Side-chain changes in a minibinder against an Arthrobacter DUF7793 protein

The target was the DUF7793 domain-containing protein from Arthrobacter.

Target sequence: MNGTDADSRFSLTRENGYVRVEWNEDISVTEQDALDLLDRLDQECPGVCKPMLANLNSMVTVHAPALAIFASRLNVAALAIVGPTAVDRTIATFFSEVHEPAYPTRYFTEPAAALDWLLTPGHGAPGTEG

Starting binder sequence: NIFEEAVAEFEALHAEVRAAGGDPRKLRIIRKIFYRLVSDLRNSGEYSPEEKARELKEFLMQALSVLRYLLMLAEERARAAQ

The two are predicted to dock like this:
Amino acid sequence: MNGTDADSRFSLTRENGYVRVEWNEDISVTEQDALDLLDRLDQECPGVCKPMLANLNSMVTVHAPALAIFASRLNVAALAIVGPTAVDRTIATFFSEVHEPAYPTRYFTEPAAALDWLLTPGHGAPGTEG
Amino acid sequence: NIFEEAVAEFEALHAEVRAAGGDPRKLRIIRKIFYRLVSDLRNSGEYSPEEKARELKEFLMQALSVLRYLLMLAEERARAAQ
């Protein structure tokens, strides 16, 4: 992988069947950070719309302009948001309910459950209750 | 107390967004989310007082960030309609 995740505020890794984003611990994500992620994703996965797992890693805040950019411009098939803290869950809830991304989005506390959901064929289809 | 102070700060900005013409549906949603989180934190037996203060500040910061975005959108809309 030609990108250097060590020089940025996040790492982006292509996995088998999805893309993994790991935000640095204890940061606040800014508008510029969101633009940087979009640029990195275009470089790593040009023209490809993959499921994405994003680990918030005890994030402090995500600035609303960043959330707006993610909701409107992030080219993903679905987004699983993972984070262990109540603030991580809060960020995910505001994103889903207020910014209303066009792609399926779901919050998890554990990466394994997130991957199960993310990689289920047809999670992009209308969900069945129960 | 810290919860009353956080609610007052949230409500002041929420009212400002509403007065600027912010989307009433989104304003109701963010208030519902904020109060649920504050209530859960206040009633939690799992957090120390120091942890509650830290989490509350972070909840508030996130909620205010979203409200400021809604305010910006409302002000841009008003300016364009001028």

All structures and binding effects here were computed, and would need experiments to confirm them.

Step 1. Changing binder Ile30 to Phe, Gln62 to Trp and Ala63 to Ile gave a far poorer predicted binder than the starting design, which remained the reference. All three original side chains lay against target Phe94, and Gln62 also hydrogen-bonded to the backbone of target Val62. The variant could not be placed reliably, but enlarging three neighbours of one ring may have overcrowded it.

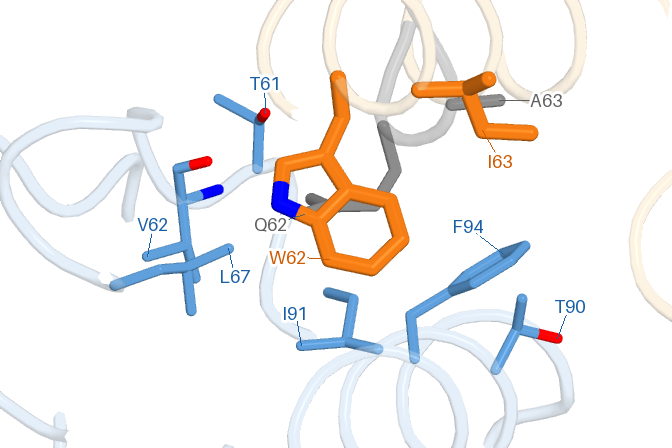
Binder Gln62 to Trp and Ala63 to Ile near target Val62, Ile91 and Phe94, with old side chains gray, new ones orange and target residues blue. The close-ups each come from a single predicted structure, whose polar contacts are dashed; the text follows the consensus of the predictions, so the two can differ.

Step 2. With binder Glu58 to Ile, Phe59 to Tyr and Ser65 to Arg, all in helix 3, predicted binding was much weaker. In the reference, Glu58 touched target Val87, Phe59 covered target Ala86, Val87 and Thr90, and Ser65 hydrogen-bonded to the backbone of target Ala64. No dependable complex emerged, so an awkwardly buried tyrosine hydroxyl or an overlong arginine remained only possible causes.

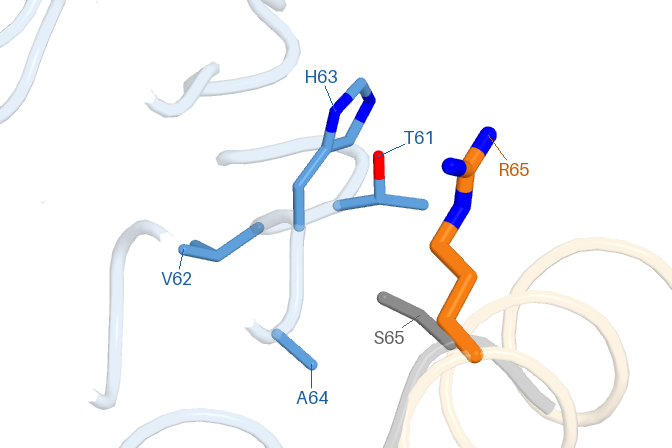
Binder Ser65 to Arg beside target Thr61, Val62, His63 and Ala64.

Step 3. Binder Ile30 to Ala, Lys32 to Ala and Leu37 to Ser, in helix 2, made a far better predicted binder, which became the reference. Ile30 had rested on target Phe94, whereas alanine only grazed it. Ser37 replaced leucine's nonpolar contact with a hydrogen bond to target Thr90, and position 32 had no lasting target contact in either form. The new bond or extra room around Phe94 may have helped, but their effects were not separated.

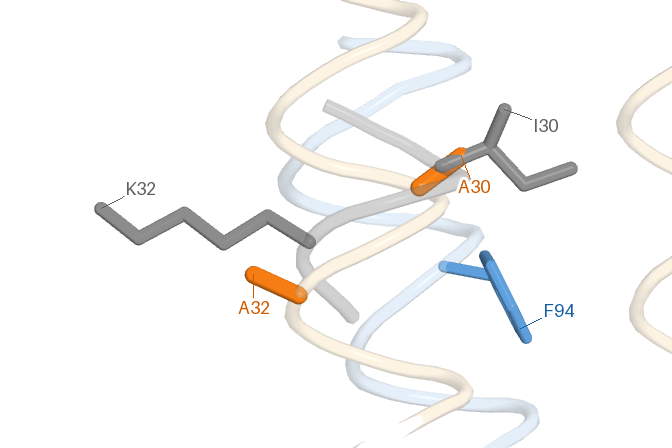
Binder Ile30 to Ala and Lys32 to Ala, with target Phe94.

Step 4. After binder Lys26 to Glu and Phe59 to Ile, the design was much less likely to bind, by the model. Lys26 had formed a salt bridge with target Glu100 and a hydrogen bond to the backbone of target Val98. Neither replacement held a steady contact, and binder Gln62 came away from target Phe94. Glutamate was plausibly repelled by Glu100, while isoleucine may have been too short to replace the ring against target Ala86, Val87 and Thr90.

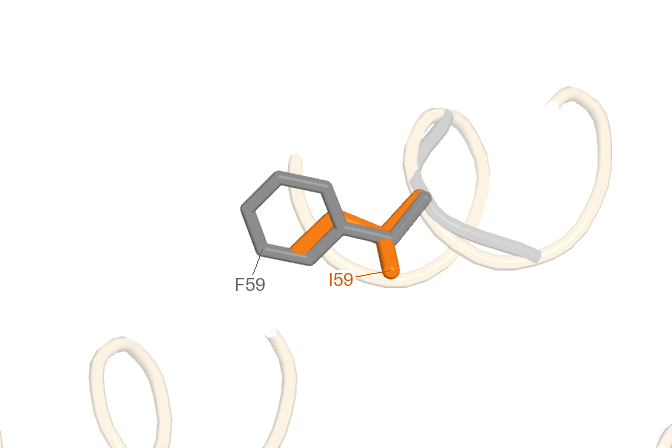
Binder Phe59 to Ile, with the earlier binder overlaid on the variant's pose and no target residue near enough to draw.

Step 5. Binder Ile33 to Lys and Tyr69 to Gln left predicted binding far weaker. Ile33 had lain across target Thr93, Phe94 and Glu97, and Tyr69 against target His99. The model found no convincing arrangement for the variant. Placing a charge beside the Phe94 ring may have been costly, since charged groups resist leaving water.

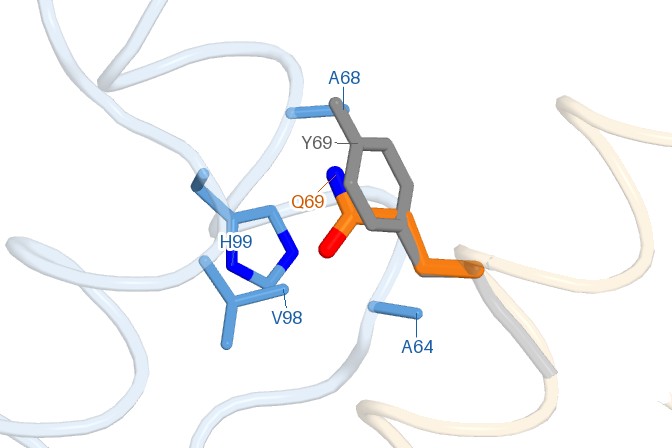
Binder Tyr69 to Gln, overlaid on the reference pose, near target Ala64, Ala68 and His99.

Step 6. Changing binder Glu58 to Phe and Ser65 to Asp produced a better predicted binder, and both changes entered the reference. Position 58 still met target Val60 and Val87, now with a nonpolar ring that probably suited them better than a carboxylate. Asp65 preserved the hydrogen bond to the backbone of target Ala64. Binder Glu55 also gained contact with target Val87, including a hydrogen bond to its backbone.

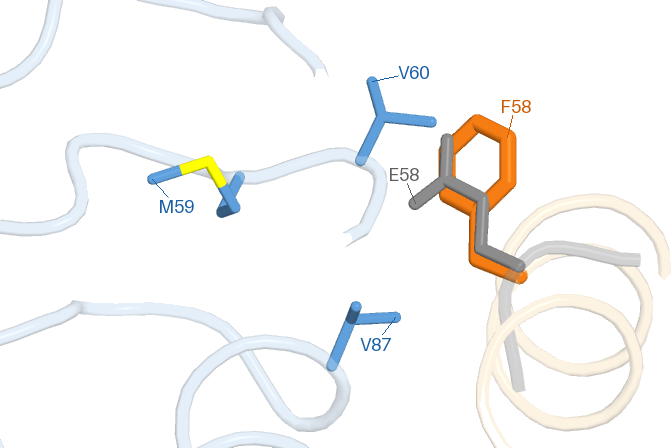
Binder Glu58 to Phe beside target Met59, Val60 and Val87.

Step 7. With binder Lys26 to Trp and Gln62 to Phe, predicted binding was weaker. Trp26 lay against target Phe94, Val98 and His99, and Phe62 against target Leu67, Thr90, Ile91 and Phe94. However, these positions gave up their hydrogen bonds to the target backbone at Val98 and Val62, and the salt bridge to target Glu100. Binder Arg25 found new hydrogen bonds to the target backbone, but these and the aromatic contacts apparently did not compensate.

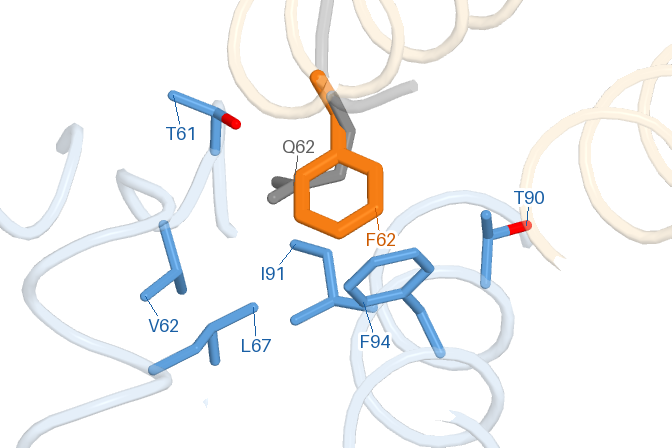
Binder Gln62 to Phe among target Val62, Leu67, Ile91 and Phe94.

Step 8. Binder Ile33 to Phe and Phe58 to Arg yielded a much poorer predicted binder. Phe33 retained target Thr93 and Phe94 but lost Glu97, while Arg58 retained target Val87 but lost Val60. Binder Glu55 also let go of target Val87. A charged side chain probably matched the two valines poorly, although the larger residue at 33 could also have contributed.

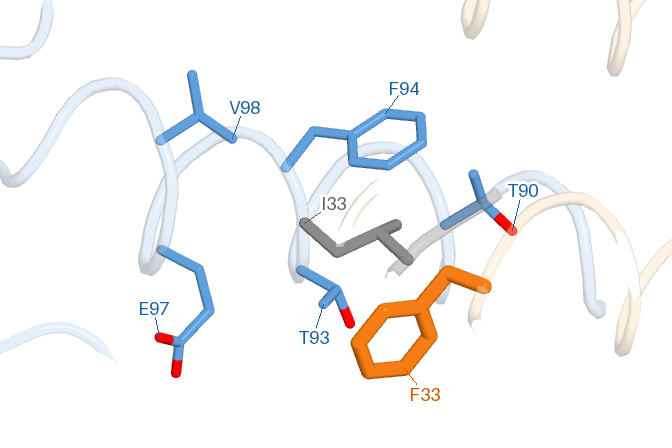
Binder Ile33 to Phe near target Thr93, Phe94 and Glu97.

Step 9. Binder Glu55 to Ile and Tyr69 to Arg made the design more likely to bind, by the model, and it became the reference. Ile55 only brushed target Val87, without the earlier hydrogen bond. Arg69 stayed against target Ala64 and Ala68 but not His99, and binder Lys26 lost its salt bridge to target Glu100. These contacts did not explain the improvement.

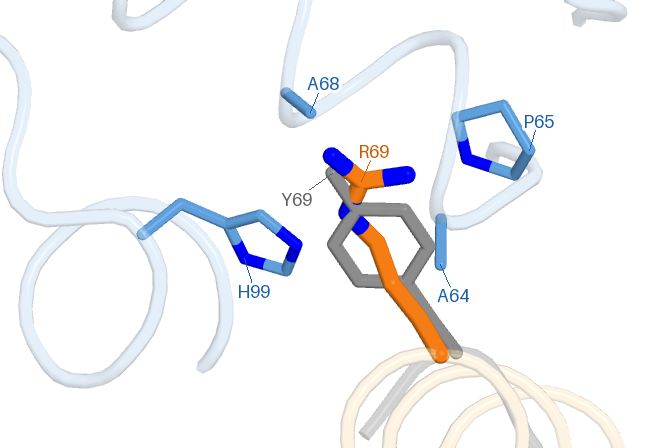
Binder Tyr69 to Arg near target Ala64, Pro65, Ala68 and His99.

Step 10. When binder Lys26 to Trp was paired with Gln62 to Ile, predicted binding was far weaker. The variant had no trustworthy placement. As in step 7, both changes replaced residues that hydrogen-bonded to the target backbone, at Val98 and Val62, suggesting that at least one of these polar links mattered.

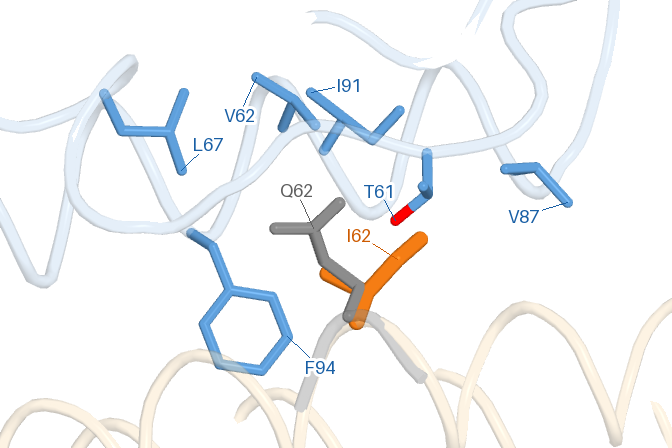
Binder Gln62 to Ile near target Thr61, Val62, Ile91 and Phe94.

Step 11. The variant carrying binder Gln62 to Leu and Asp65 to Met was a far poorer predicted binder. Leu62 still touched target Ile91 and Phe94, and Met65 touched target Ala64, but the hydrogen bonds to the target backbone at Val62 and Ala64 disappeared. Binder Phe58 and Met61 also lost target Val60 and Thr61, respectively. Side chains unable to make those bonds seemingly loosened the hold on this target loop.

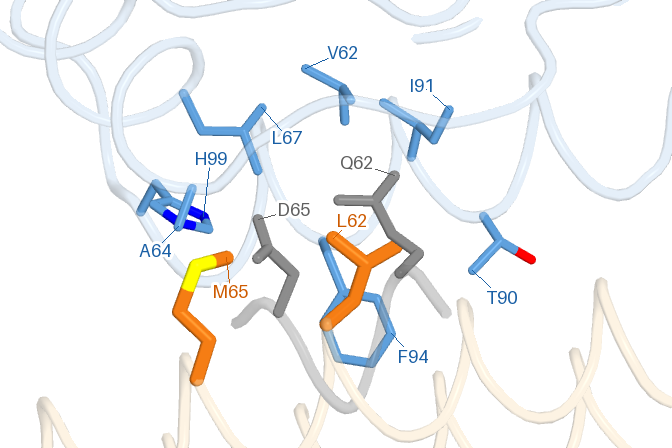
Binder Gln62 to Leu and Asp65 to Met near target Val62, Ala64, Ile91 and Phe94.

Step 12. Following binder Ile29 to His, Ile33 to Met and Asp65 to Leu, the model rated binding much less likely. Both isoleucines had leaned on target Glu97, and the variant's contacts could not be established. Leucine's side chain could not reproduce the hydrogen bond to target Ala64, and flexible methionine may have held target Phe94 less firmly than isoleucine had.

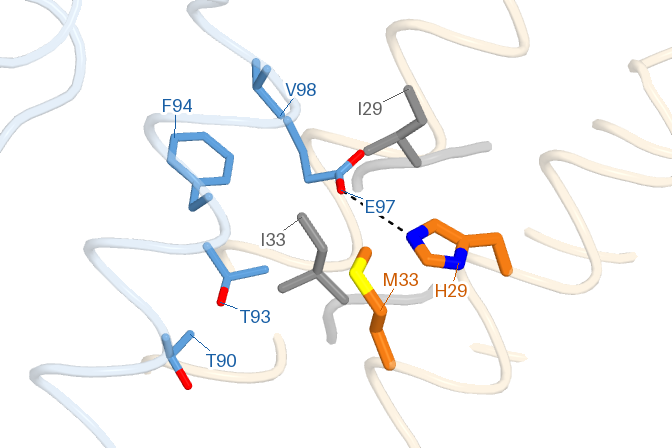
Binder Ile33 to Met and Ile29 to His near target Thr93, Phe94 and Glu97.

Step 13. Binder Ile29 to Leu, Ala30 to Met and Val66 to Leu led to much weaker predicted binding. Ile29 had touched target Glu97 and Val66 target Phe94, but the binder shifted and none of the replacements kept a steady contact. Binder Ile33 moved off target Thr93 and Phe94 and met Val98. As in step 1, added bulk around Phe94 may have been hard to accommodate.

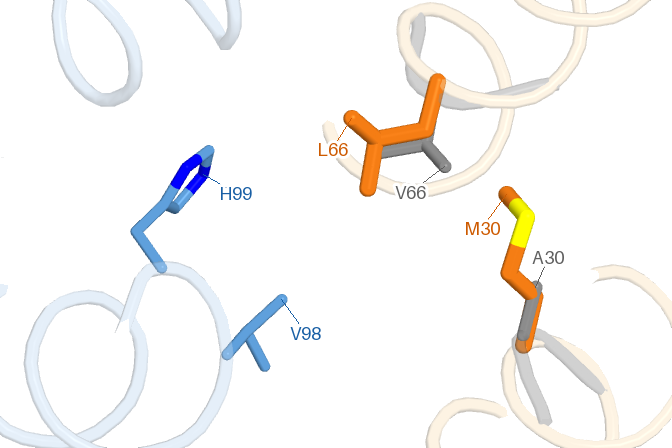
Binder Val66 to Leu and Ala30 to Met near target Val98 and His99, with the earlier binder overlaid on the variant's pose.

Step 14. Changing binder Lys26 to Arg and Asp65 to Tyr gave a much poorer predicted binder. The original residues had hydrogen-bonded to the target backbone at Val98 and Ala64, and the variant's position was uncertain. Arginine preserved the positive charge, so its different shape, or the bulk of tyrosine beside Ala64, may have been responsible.

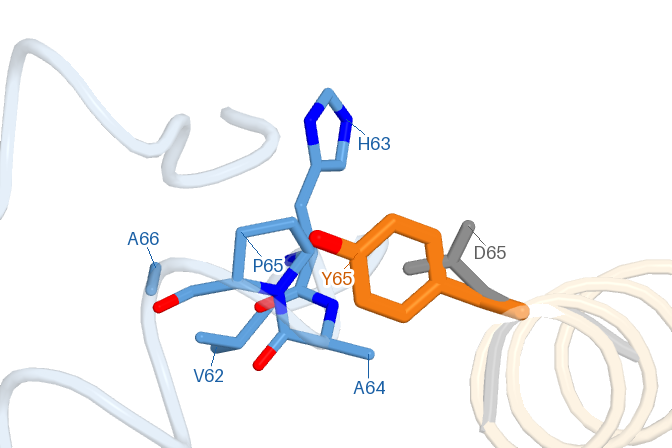
Binder Asp65 to Tyr, overlaid on the reference pose, near target His63, Ala64 and Pro65.

Step 15. With binder Phe58 to Asp and Ala63 to Glu, the design was far less likely to bind, by the model. Phe58 had covered target Val60 and Val87, and Ala63 had sat against target Phe94. No reliable complex was predicted, perhaps because these nonpolar surfaces offered the carboxylates nothing to replace water.

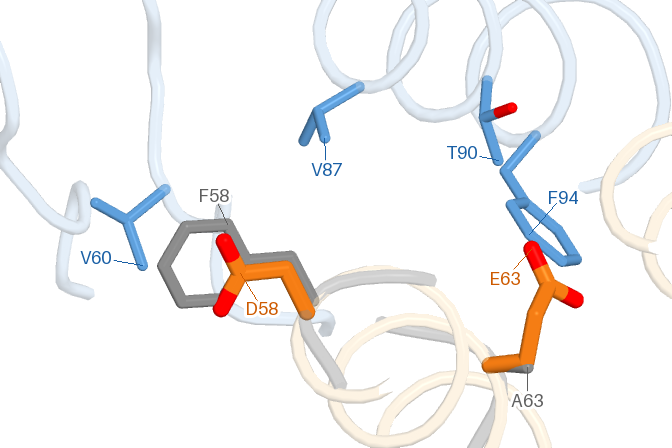
Binder Phe58 to Asp and Ala63 to Glu, overlaid on the reference pose, near target Val60, Val87 and Phe94.

Step 16. Binder Ile33 to Leu and Phe34 to Ala made predicted binding much weaker. Leu33 kept target Phe94 but lost Thr93 and Glu97, and Ala34 lacked its predecessor's faint contact with Phe94. The binder moved, and its Ser37 lost the hydrogen bond to target Thr90. Isoleucine's branching may have mattered, or Phe34 may have supported the binder's own fold.

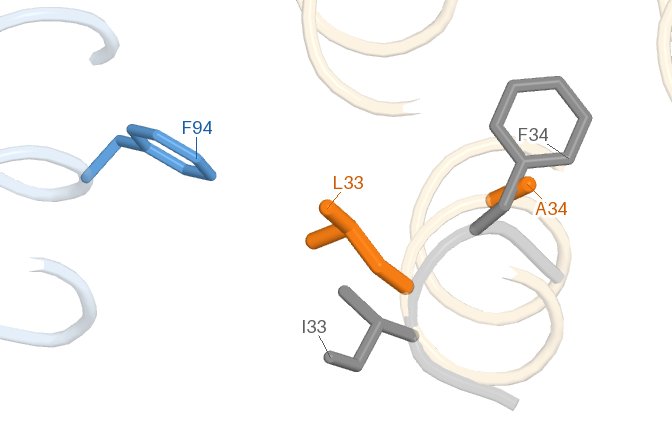
Binder Ile33 to Leu and Phe34 to Ala near target Phe94, with the earlier binder overlaid on the variant's pose.

The best design was that of step 9, a far better predicted binder than the start. It carried Ile30 to Ala, Lys32 to Ala, Leu37 to Ser, Glu55 to Ile, Glu58 to Phe, Ser65 to Asp and Tyr69 to Arg.

Final binder sequence: NIFEEAVAEFEALHAEVRAAGGDPRKLRIARAIFYRSVSDLRNSGEYSPEEKARILKFFLMQALDVLRRLLMLAEERARAAQ

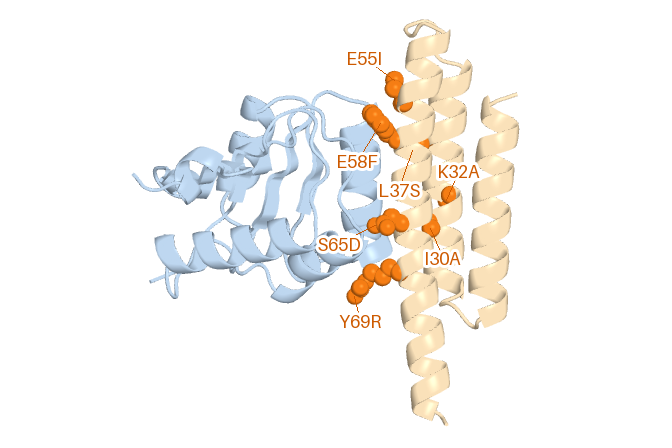
The final complex, with the target pale blue, the binder pale orange and side chains differing from the start as orange spheres.

Because changes always came in groups, preferences at single positions remained inferences. The predictions favored compact nonpolar side chains around target Phe94, namely binder Ile33, Ala63 and Val66, with a small residue at 30. They also favored aromatic rings at binder 58, against target Val60 and Val87, and at binder 59, against target Ala86, Val87 and Thr90.

Around this core, the predictions favored hydrogen-bonding residues: binder Lys26, Gln62 and a short polar residue at 65 for the target backbone at Val98, Val62 and Ala64, respectively, and binder Ser37 for target Thr90. At the edges, binder Arg25 paired with target Glu100, and binder Ile29 and Arg69 rested on the target's helices. The predictions argued against crowding Phe94, placing charges against the nonpolar core, and trading hydrogen bonds to the target backbone at binder 26, 62 and 65 for hydrophobic contact.